Tuning a minibinder against an archaeal HicA toxin

The target is an archaeal HicA family toxin, part of a type II toxin-antitoxin system.

Target sequence: MMKLPVISGKEMAKFLAGLGFMQIGQRGSHVIFLKEIAGRRCKPVVPLHSELAPGTLLSIIKQAGMTRKEFMELYYKR

Starting minibinder, 72 residues: MFTEYELDDLFVIFAARLQEYSDDLQDLYIDVFFNKEKFTEEVAREFARIFEENGDPSYAELFLAYYYRLQQ

Structure prediction before any mutation:
């Protein structure tokens, strides 16, 4: 059974960096990334909380140009 | 009343919803959010109108409450 992981903002930021997202800015507790995927500029915004709420994590995944399934496959492939 | 965690989460949620309308709207929102002098009440009301025009009137109401909380 695959389900959405409970991860921190720092872990999510590290995960995105590992996928080739570049950090283009930070203001307070928010980090902004950028990567061009399939002709779109994807800009996930990550709050650096100790634990990301599931809805927040799903929003970040969507902003990163991934489906929930794609994210979980990449995350659990580790 | 919004906690600090709720404010951080709402920023992400609004940015994601605006991206569903267009990447340009998300870009504009991120720009004004991180350049506070640009994030005026007039701009906030324009984003609320954008939410309404795209069929999300509850987001419009929530966005204005969120904006005024940020000003405190």
């Amino acid at each position: 059974m695959m389900k959405l992981p409970v991860i921190s903002g720092k872990e999510m930021a590290k995960f995105l960096a590992g996928l080739g997202f570049m950090q283009i800015g930070q203001r307070g507790s928010h980090v902004i990334f950028l990567k061009e995927i399939a002709g779109r500029r994807c800009k996930p915004v990550v709050p650096l909380h100790s634990e990301l709420a599931p809805g927040t994590l799903l929003s970040i995944i969507k902003q990163a140009g991934m489906t929930r399934k794609e994210f979980m496959e990449l995350y659990y492939k580790r | 009343m919004f906690t600090e965690y709720e404010l951080d989460d709402l920023f992400v949620i609004f940015a994601a919803r605006l991206q569903e309308y267009s990447d340009d709207l998300q870009d504009l929102y991120i720009d004004v959010f991180f350049n506070k002098e640009k994030f005026t009440e007039e701009v906030a009301r324009e984003f609320a109108r954008i939410f309404e025009e795209n069929g999300d009137p509850s987001y419009a109401e929530l966005f204005l409450a969120y904006y005024y909380r940020l000003q405190q």

The site on the toxin spans strands carrying H30, I32 and V45, a loop bearing H49, and a helix presenting T56, S59, K62 and Q63. It also includes the toxin's basic R27, R40, R41 and K43. All structures and binding effects here are computed, and none has been measured.

Each mutant is built on the working design, the best so far. At first that is the starting sequence, which cannot be placed on the toxin with confidence.

1. Problem: Q19→R in the binder's helix 1 and Q26→F in its helix 2 replace glutamines whose partners are unknown. Does this mutant bind more tightly or more loosely? Solution: More loosely, by prediction, so both mutations are dropped. There is still no reliable pose to show whether the added charge or the aromatic ring is responsible.

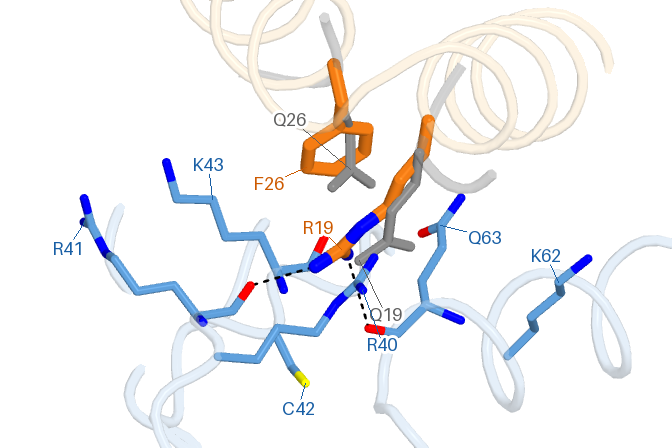
Q19→R and Q26→F with target R40, K43 and Q63; old side chains are gray, new ones orange and target residues blue. Dashes in these pictures mark polar contacts in a single prediction; some don't hold up in repeat predictions, and the text doesn't count them.

2. Problem: V12→L in helix 1 and I30→M in helix 2 lengthen two hydrophobic side chains, again without known contacts. How does the affinity compare? Solution: It is predicted to fall short of the working design. The placement stays uncertain, so contacts offer no explanation.

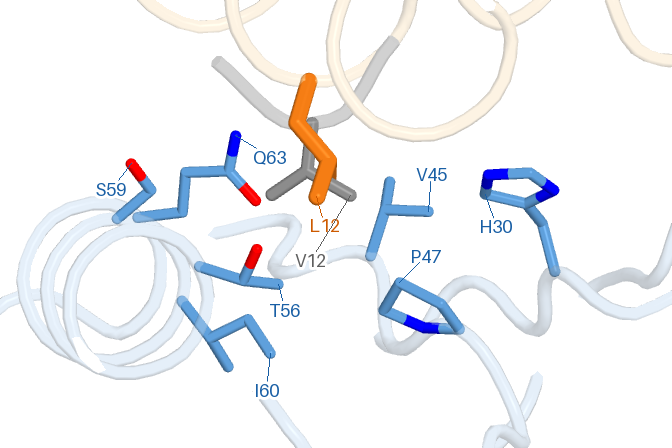
V12→L with target V45, P47, T56 and Q63.

3. Problem: F11→M swaps a rigid ring in helix 1, its partners unknown, for a flexible chain. How would binding shift? Solution: It is predicted to strengthen, and this mutant becomes the working design. The binder now adopts a well-defined pose, with M11 resting against target H30 and V45. Methionine may mold to this strand surface more easily than phenylalanine.

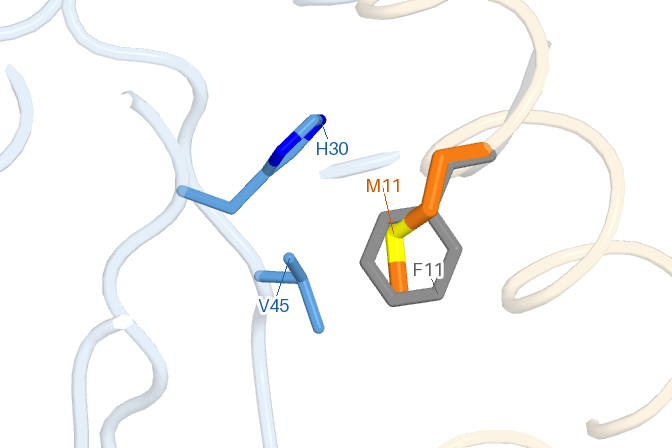
F11→M with target H30 and V45.

4. Problem: D8→N and A15→T both fall in helix 1. D8 hydrogen-bonds to target S29, has a backbone hydrogen bond with target H30, and lies against that histidine and target H49. A15 only grazes target Q63. Is binding better or worse? Solution: Worse in the prediction, and the pose becomes uncertain. Losing the acid's charge could matter, as could threonine's poorer fit in helices.

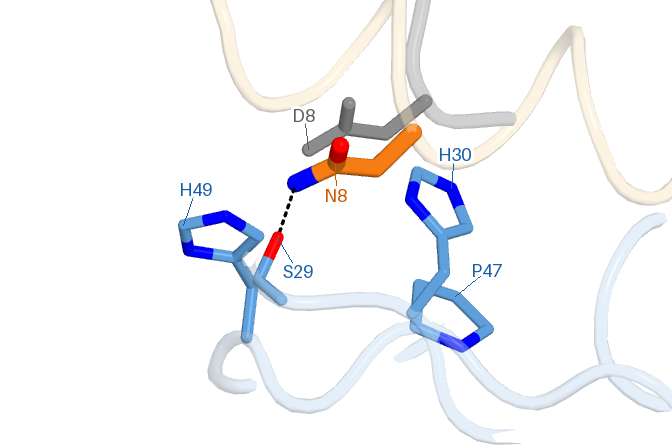
D8→N with target S29, H30 and H49.

5. Problem: D8→E lengthens that same acid beside target S29, H30 and H49. Is it likely to hurt? Solution: No, predicted binding stays about the same, and D8 is kept. Glutamate preserves the contacts and adds a hydrogen bond to target H49, while binder D23 stops packing against target R40. Either acid appears to suit this polar patch.

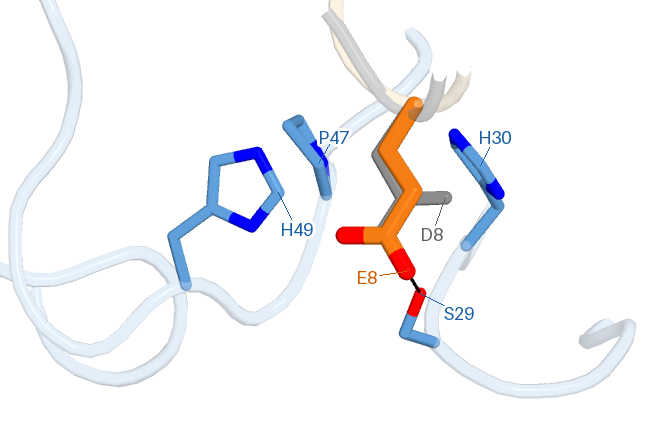
D8→E with target S29, H30 and H49.

6. Problem: F33→E replaces a helix 2 residue that leans on target R27 and H30 and shares a backbone hydrogen bond with the arginine. Is binding tighter or looser? Solution: Neither, by prediction, so F33 stays. Glutamate merely brushes target R27, and packing is lost between binder M11 and target V45 and between binder D23 and target R40. The contacts do not explain this tolerance, though attraction to the arginine might compensate.

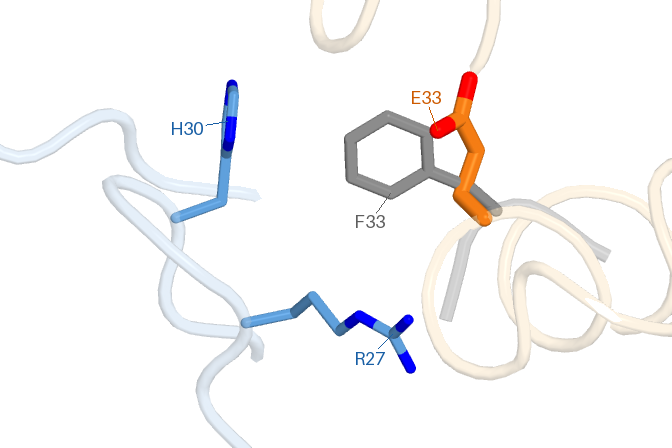
F33→E with target R27 and H30.

7. Problem: Y29→F alters a helix 2 residue with no lasting target contact, and K36→P replaces a loop lysine lying against the similarly charged target R27. How does the affinity compare? Solution: This mutant is predicted to outperform the working design, and both mutations carry forward. P36 still touches the arginine, F29 makes no regular contact, and binder D8 gains a hydrogen bond to target H49. Relief of charge repulsion is plausible, although neither mutation is tested alone.

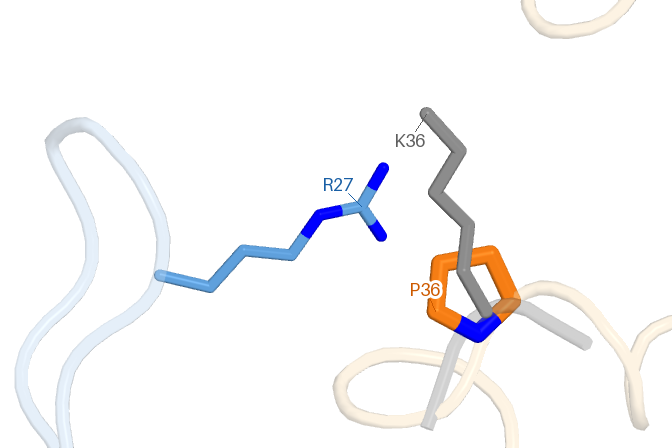
K36→P with target R27.

8. Problem: In helix 1, M11→E puts a charge where methionine meets target H30 and V45, and E20→D shortens an acid that packs and forms a salt bridge with target K62. How would binding shift? Solution: It is predicted to weaken sharply. E11 hydrogen-bonds to target H30 but leaves the valine, while D20 keeps only the salt bridge. The hydrogen bond to target H49 passes from binder D8 to D9. A carboxylate is probably costly beside a hydrophobic surface, though the shorter acid may contribute.

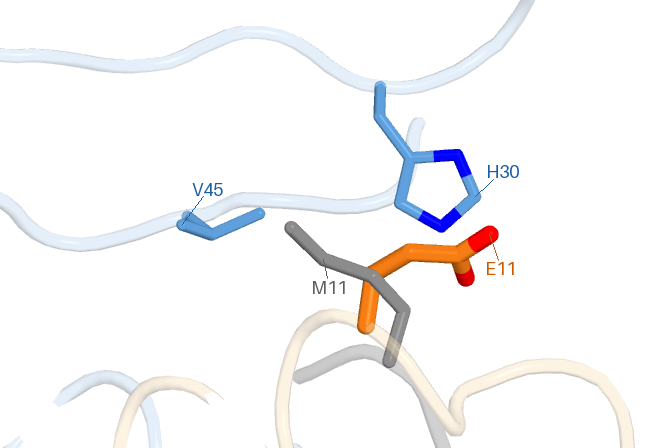
M11→E with target H30 and V45.

9. Problem: D9→H and D27→W remove two acids. D9, in helix 1, touches and hydrogen-bonds to target T56, while D27, in helix 2, lies against target K43 in a salt bridge. Is binding better or worse? Solution: The computed binding is worse. H9 touches target A53 and T56, and W27 meets target R41 and K43, but both polar links vanish, along with binder D23's packing against target R40. Bulk seems a poor substitute at one or both positions.

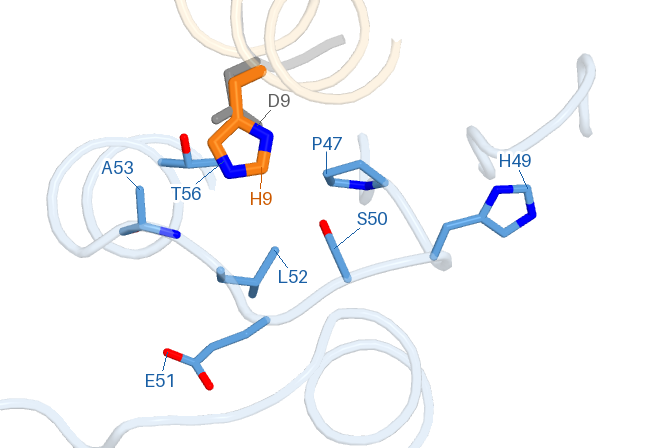
D9→H with target H49, A53 and T56.

10. Problem: M11→I changes the helix 1 contact with target H30 and V45, and I13→L changes a residue that just reaches target S59. Is the pair likely to hurt? Solution: Yes, predicted binding drops. I11 keeps the histidine but misses the valine, L13 finds no stable partner, and binder D23 no longer packs against target R40. Isoleucine may lack methionine's reach and flexibility, but the leucine could share the cost.

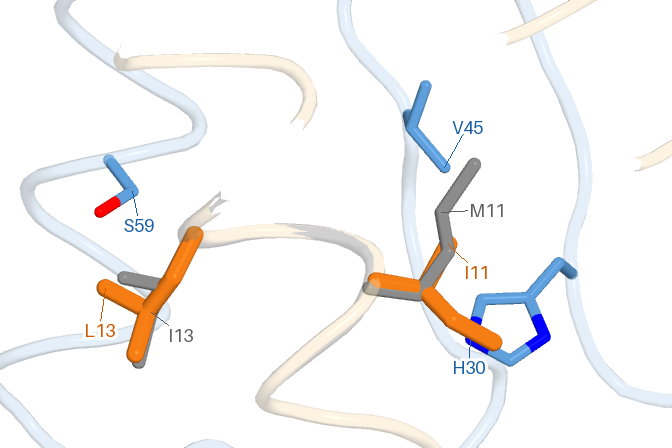
M11→I and I13→L with target H30, V45 and S59.

11. Problem: Y5→E removes a helix 1 ring resting on target H49, and M11→F restores phenylalanine where methionine meets target H30 and V45. Is binding tighter or looser? Solution: Far looser, the prediction says, with no dependable pose. This fits the earlier preference for methionine, although the glutamate's share is unknown.

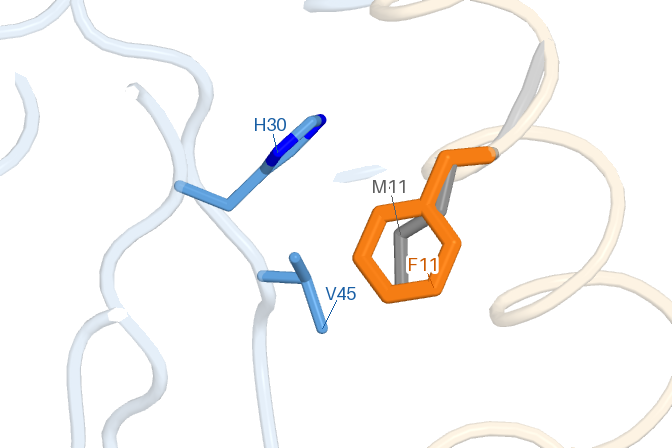
M11→F with target H30 and V45.

12. Problem: M11→I, beside target H30 and V45, now comes with I30→W. In helix 2, I30 nestles against target I32, K43 and V45. How does the affinity compare? Solution: It is predicted to fall far short, and the binder can no longer be placed reliably. Both original side chains meet target V45, so a shorter one and a much bulkier one may together disrupt a shared hydrophobic patch.

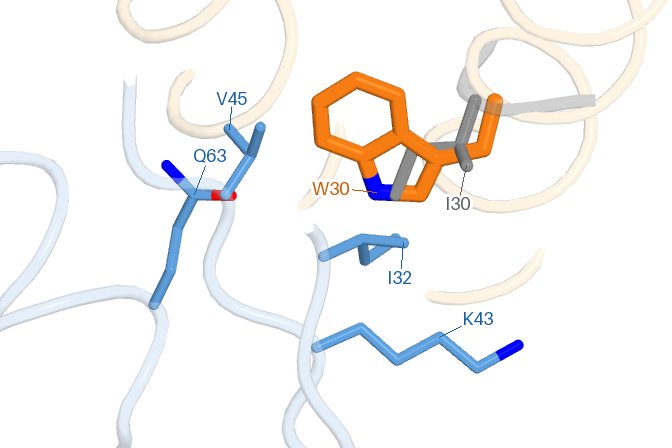
I30→W with target I32, K43 and V45.

13. Problem: V12→I and I13→H alter neighbors in helix 1. V12 touches target V45, P47 and T56 and has a backbone hydrogen bond with target Q63, while I13 skims target S59. How would binding shift? Solution: It is expected to strengthen, and both mutations enter the working design. I12 keeps valine's contacts, whereas H13 settles against target G55 and T56 and hydrogen-bonds to target S59. A polar ring plausibly suits this face of the target helix, though its effect is not isolated.

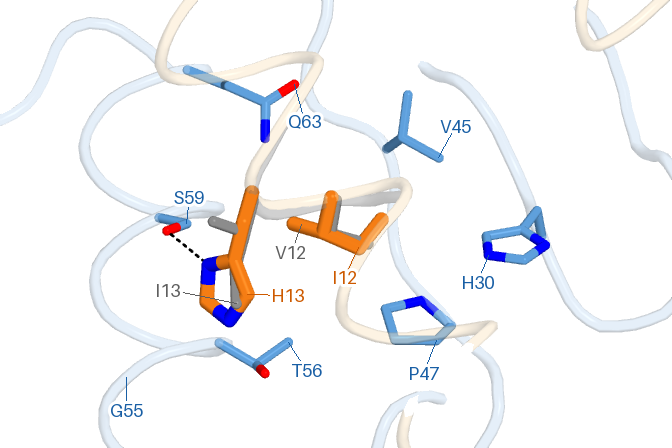
V12→I and I13→H with target V45, P47, G55, T56 and S59.

14. Problem: Q26→N and F33→T shrink two helix 2 residues. Binder Q26 hydrogen-bonds to target Q63 and the backbone of target K43, while F33 engages target R27 and H30. Is binding better or worse? Solution: Much worse, as modelled. Both replacements make only glancing contacts. Binder D8 loses its hydrogen bond to target S29, and binder D8 and I12 lose backbone hydrogen bonds, though new bonds form to target H30 and R41. Since position 33 tolerates glutamate, asparagine's shorter reach is the likelier cause.

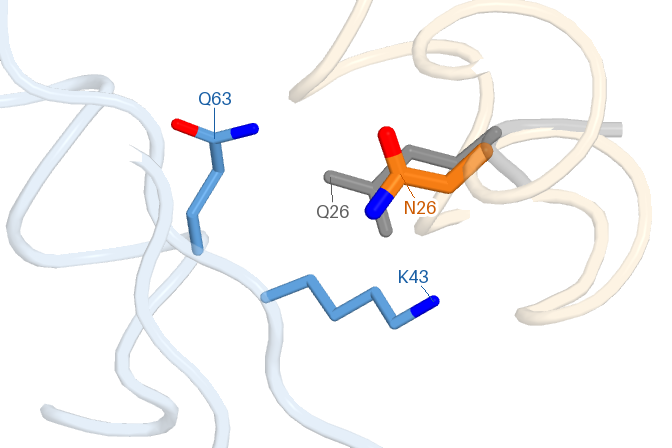
Binder Q26→N with target K43 and Q63.

15. Problem: M11→F and I12→V restore two starting residues. M11 touches target H30 and V45, and I12 contacts target V45, P47, T56 and Q63. Is this likely to hurt? Solution: Yes, predicted binding suffers. F11 keeps methionine's partners, but V12 retains only target P47 and T56. Binder D27 and I30 lose packing against target K43, and I30 also leaves target V45, while binder D23 gains contacts with target R41. The rigid ring may unsettle the neighboring helix.

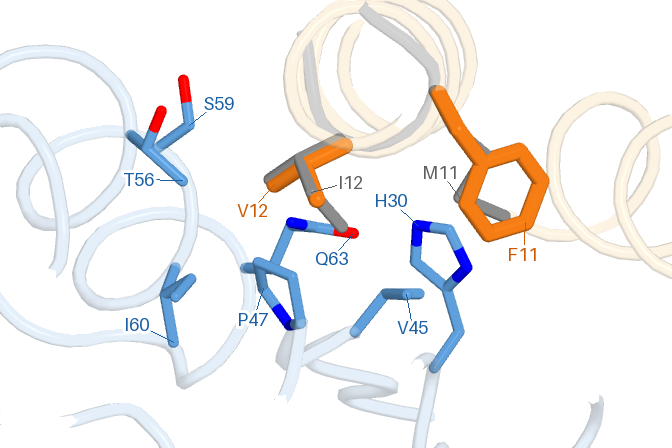
M11→F and I12→V with target H30, V45, P47 and T56.

16. Problem: D27→G removes a helix 2 side chain that forms salt bridges with target R41 and K43 and lies against the lysine. Is binding tighter or looser? Solution: Neither; it is predicted to bind about as well, and D27 remains. Glycine makes no persistent contact, which suggests that these bridges add little, perhaps because water competes for the charges.

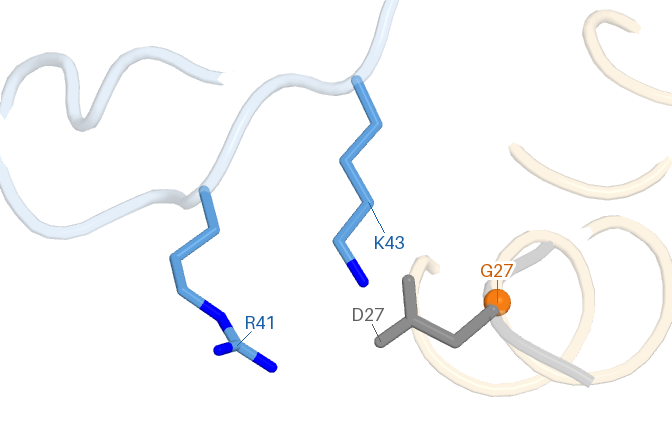
D27→G with target R41 and K43.

17. Problem: F34→D puts a small acid in place of a helix 2 ring covering target Q26, R27, H30 and I32. How does the affinity compare? Solution: The predicted affinity falls far below the working design's. D34 hardly reaches target R27. Binder I12 loses its backbone bond with target Q63 and binder D27 its packing against target K43, despite new helix 1 contacts with target H30 and H49. This single mutation suggests that broad nonpolar coverage matters more here than a charge opposite the arginine.

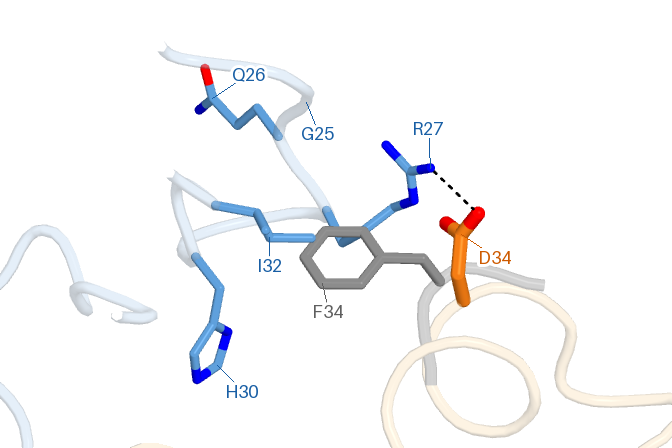
F34→D with target Q26, R27, H30 and I32.

18. Problem: Y5→R replaces the helix 1 ring on target H49, and I12→V trims the residue contacting target V45, P47, T56 and Q63. How would binding shift? Solution: It is predicted to strengthen, and both mutations are kept. R5 still lies against target H49, and now hydrogen-bonds to it and to the backbone of target E51. V12 keeps only target P47 and T56. Arginine's long reach and hydrogen-bond donors probably explain the gain, though it is not tested alone.

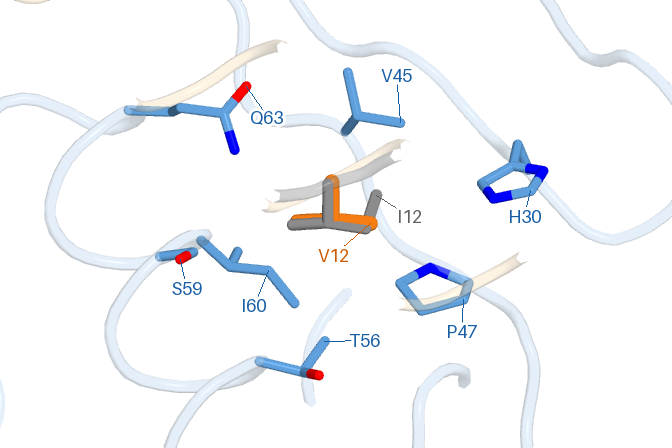
I12→V with target V45, P47, T56 and Q63.

That mutant is the best design overall, with predicted binding far better than the starting design's. It carries Y5→R, F11→M, I13→H, Y29→F and K36→P, with position 12 back at valine.

Final sequence: MFTERELDDLMVHFAARLQEYSDDLQDLFIDVFFNPEKFTEEVAREFARIFEENGDPSYAELFLAYYYRLQQ

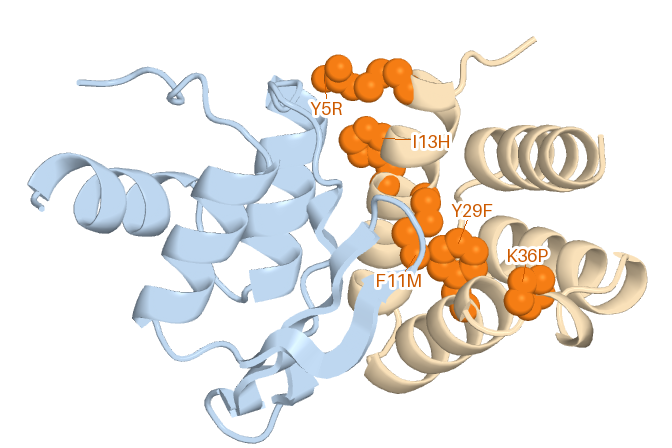
The final complex, with the target pale blue, the binder pale orange and side chains that differ from the start as orange spheres.

What does this toxin want from a binder? The predictions favor a hydrophobic center, with binder M11, I30 and F34 covering target H30, I32 and V45. Single mutations give the clearest evidence: flexible methionine beats phenylalanine at 11, and phenylalanine far outdoes aspartate at 34. Valine and isoleucine both appear at 12 in improved designs.

Around that center, they favor polar side chains that reach their partners: arginine at 5 and either acid at 8 near target H49, aspartate at 9 and histidine at 13 against target T56 and S59, glutamate at 20 for target K62, and glutamine at 26 spanning target K43 and Q63. Uncharged proline at 36 seems to suit target R27. Most of these preferences come from paired mutations and are less certain.

The predictions tolerate glycine at 27 and glutamate at 33, so a visible contact is not always a needed one. They argue against a ring at 11 or a small acid at 34 and, more tentatively, against charge or branching at 11, neutralizing 8, shortening 26 or crowding 30.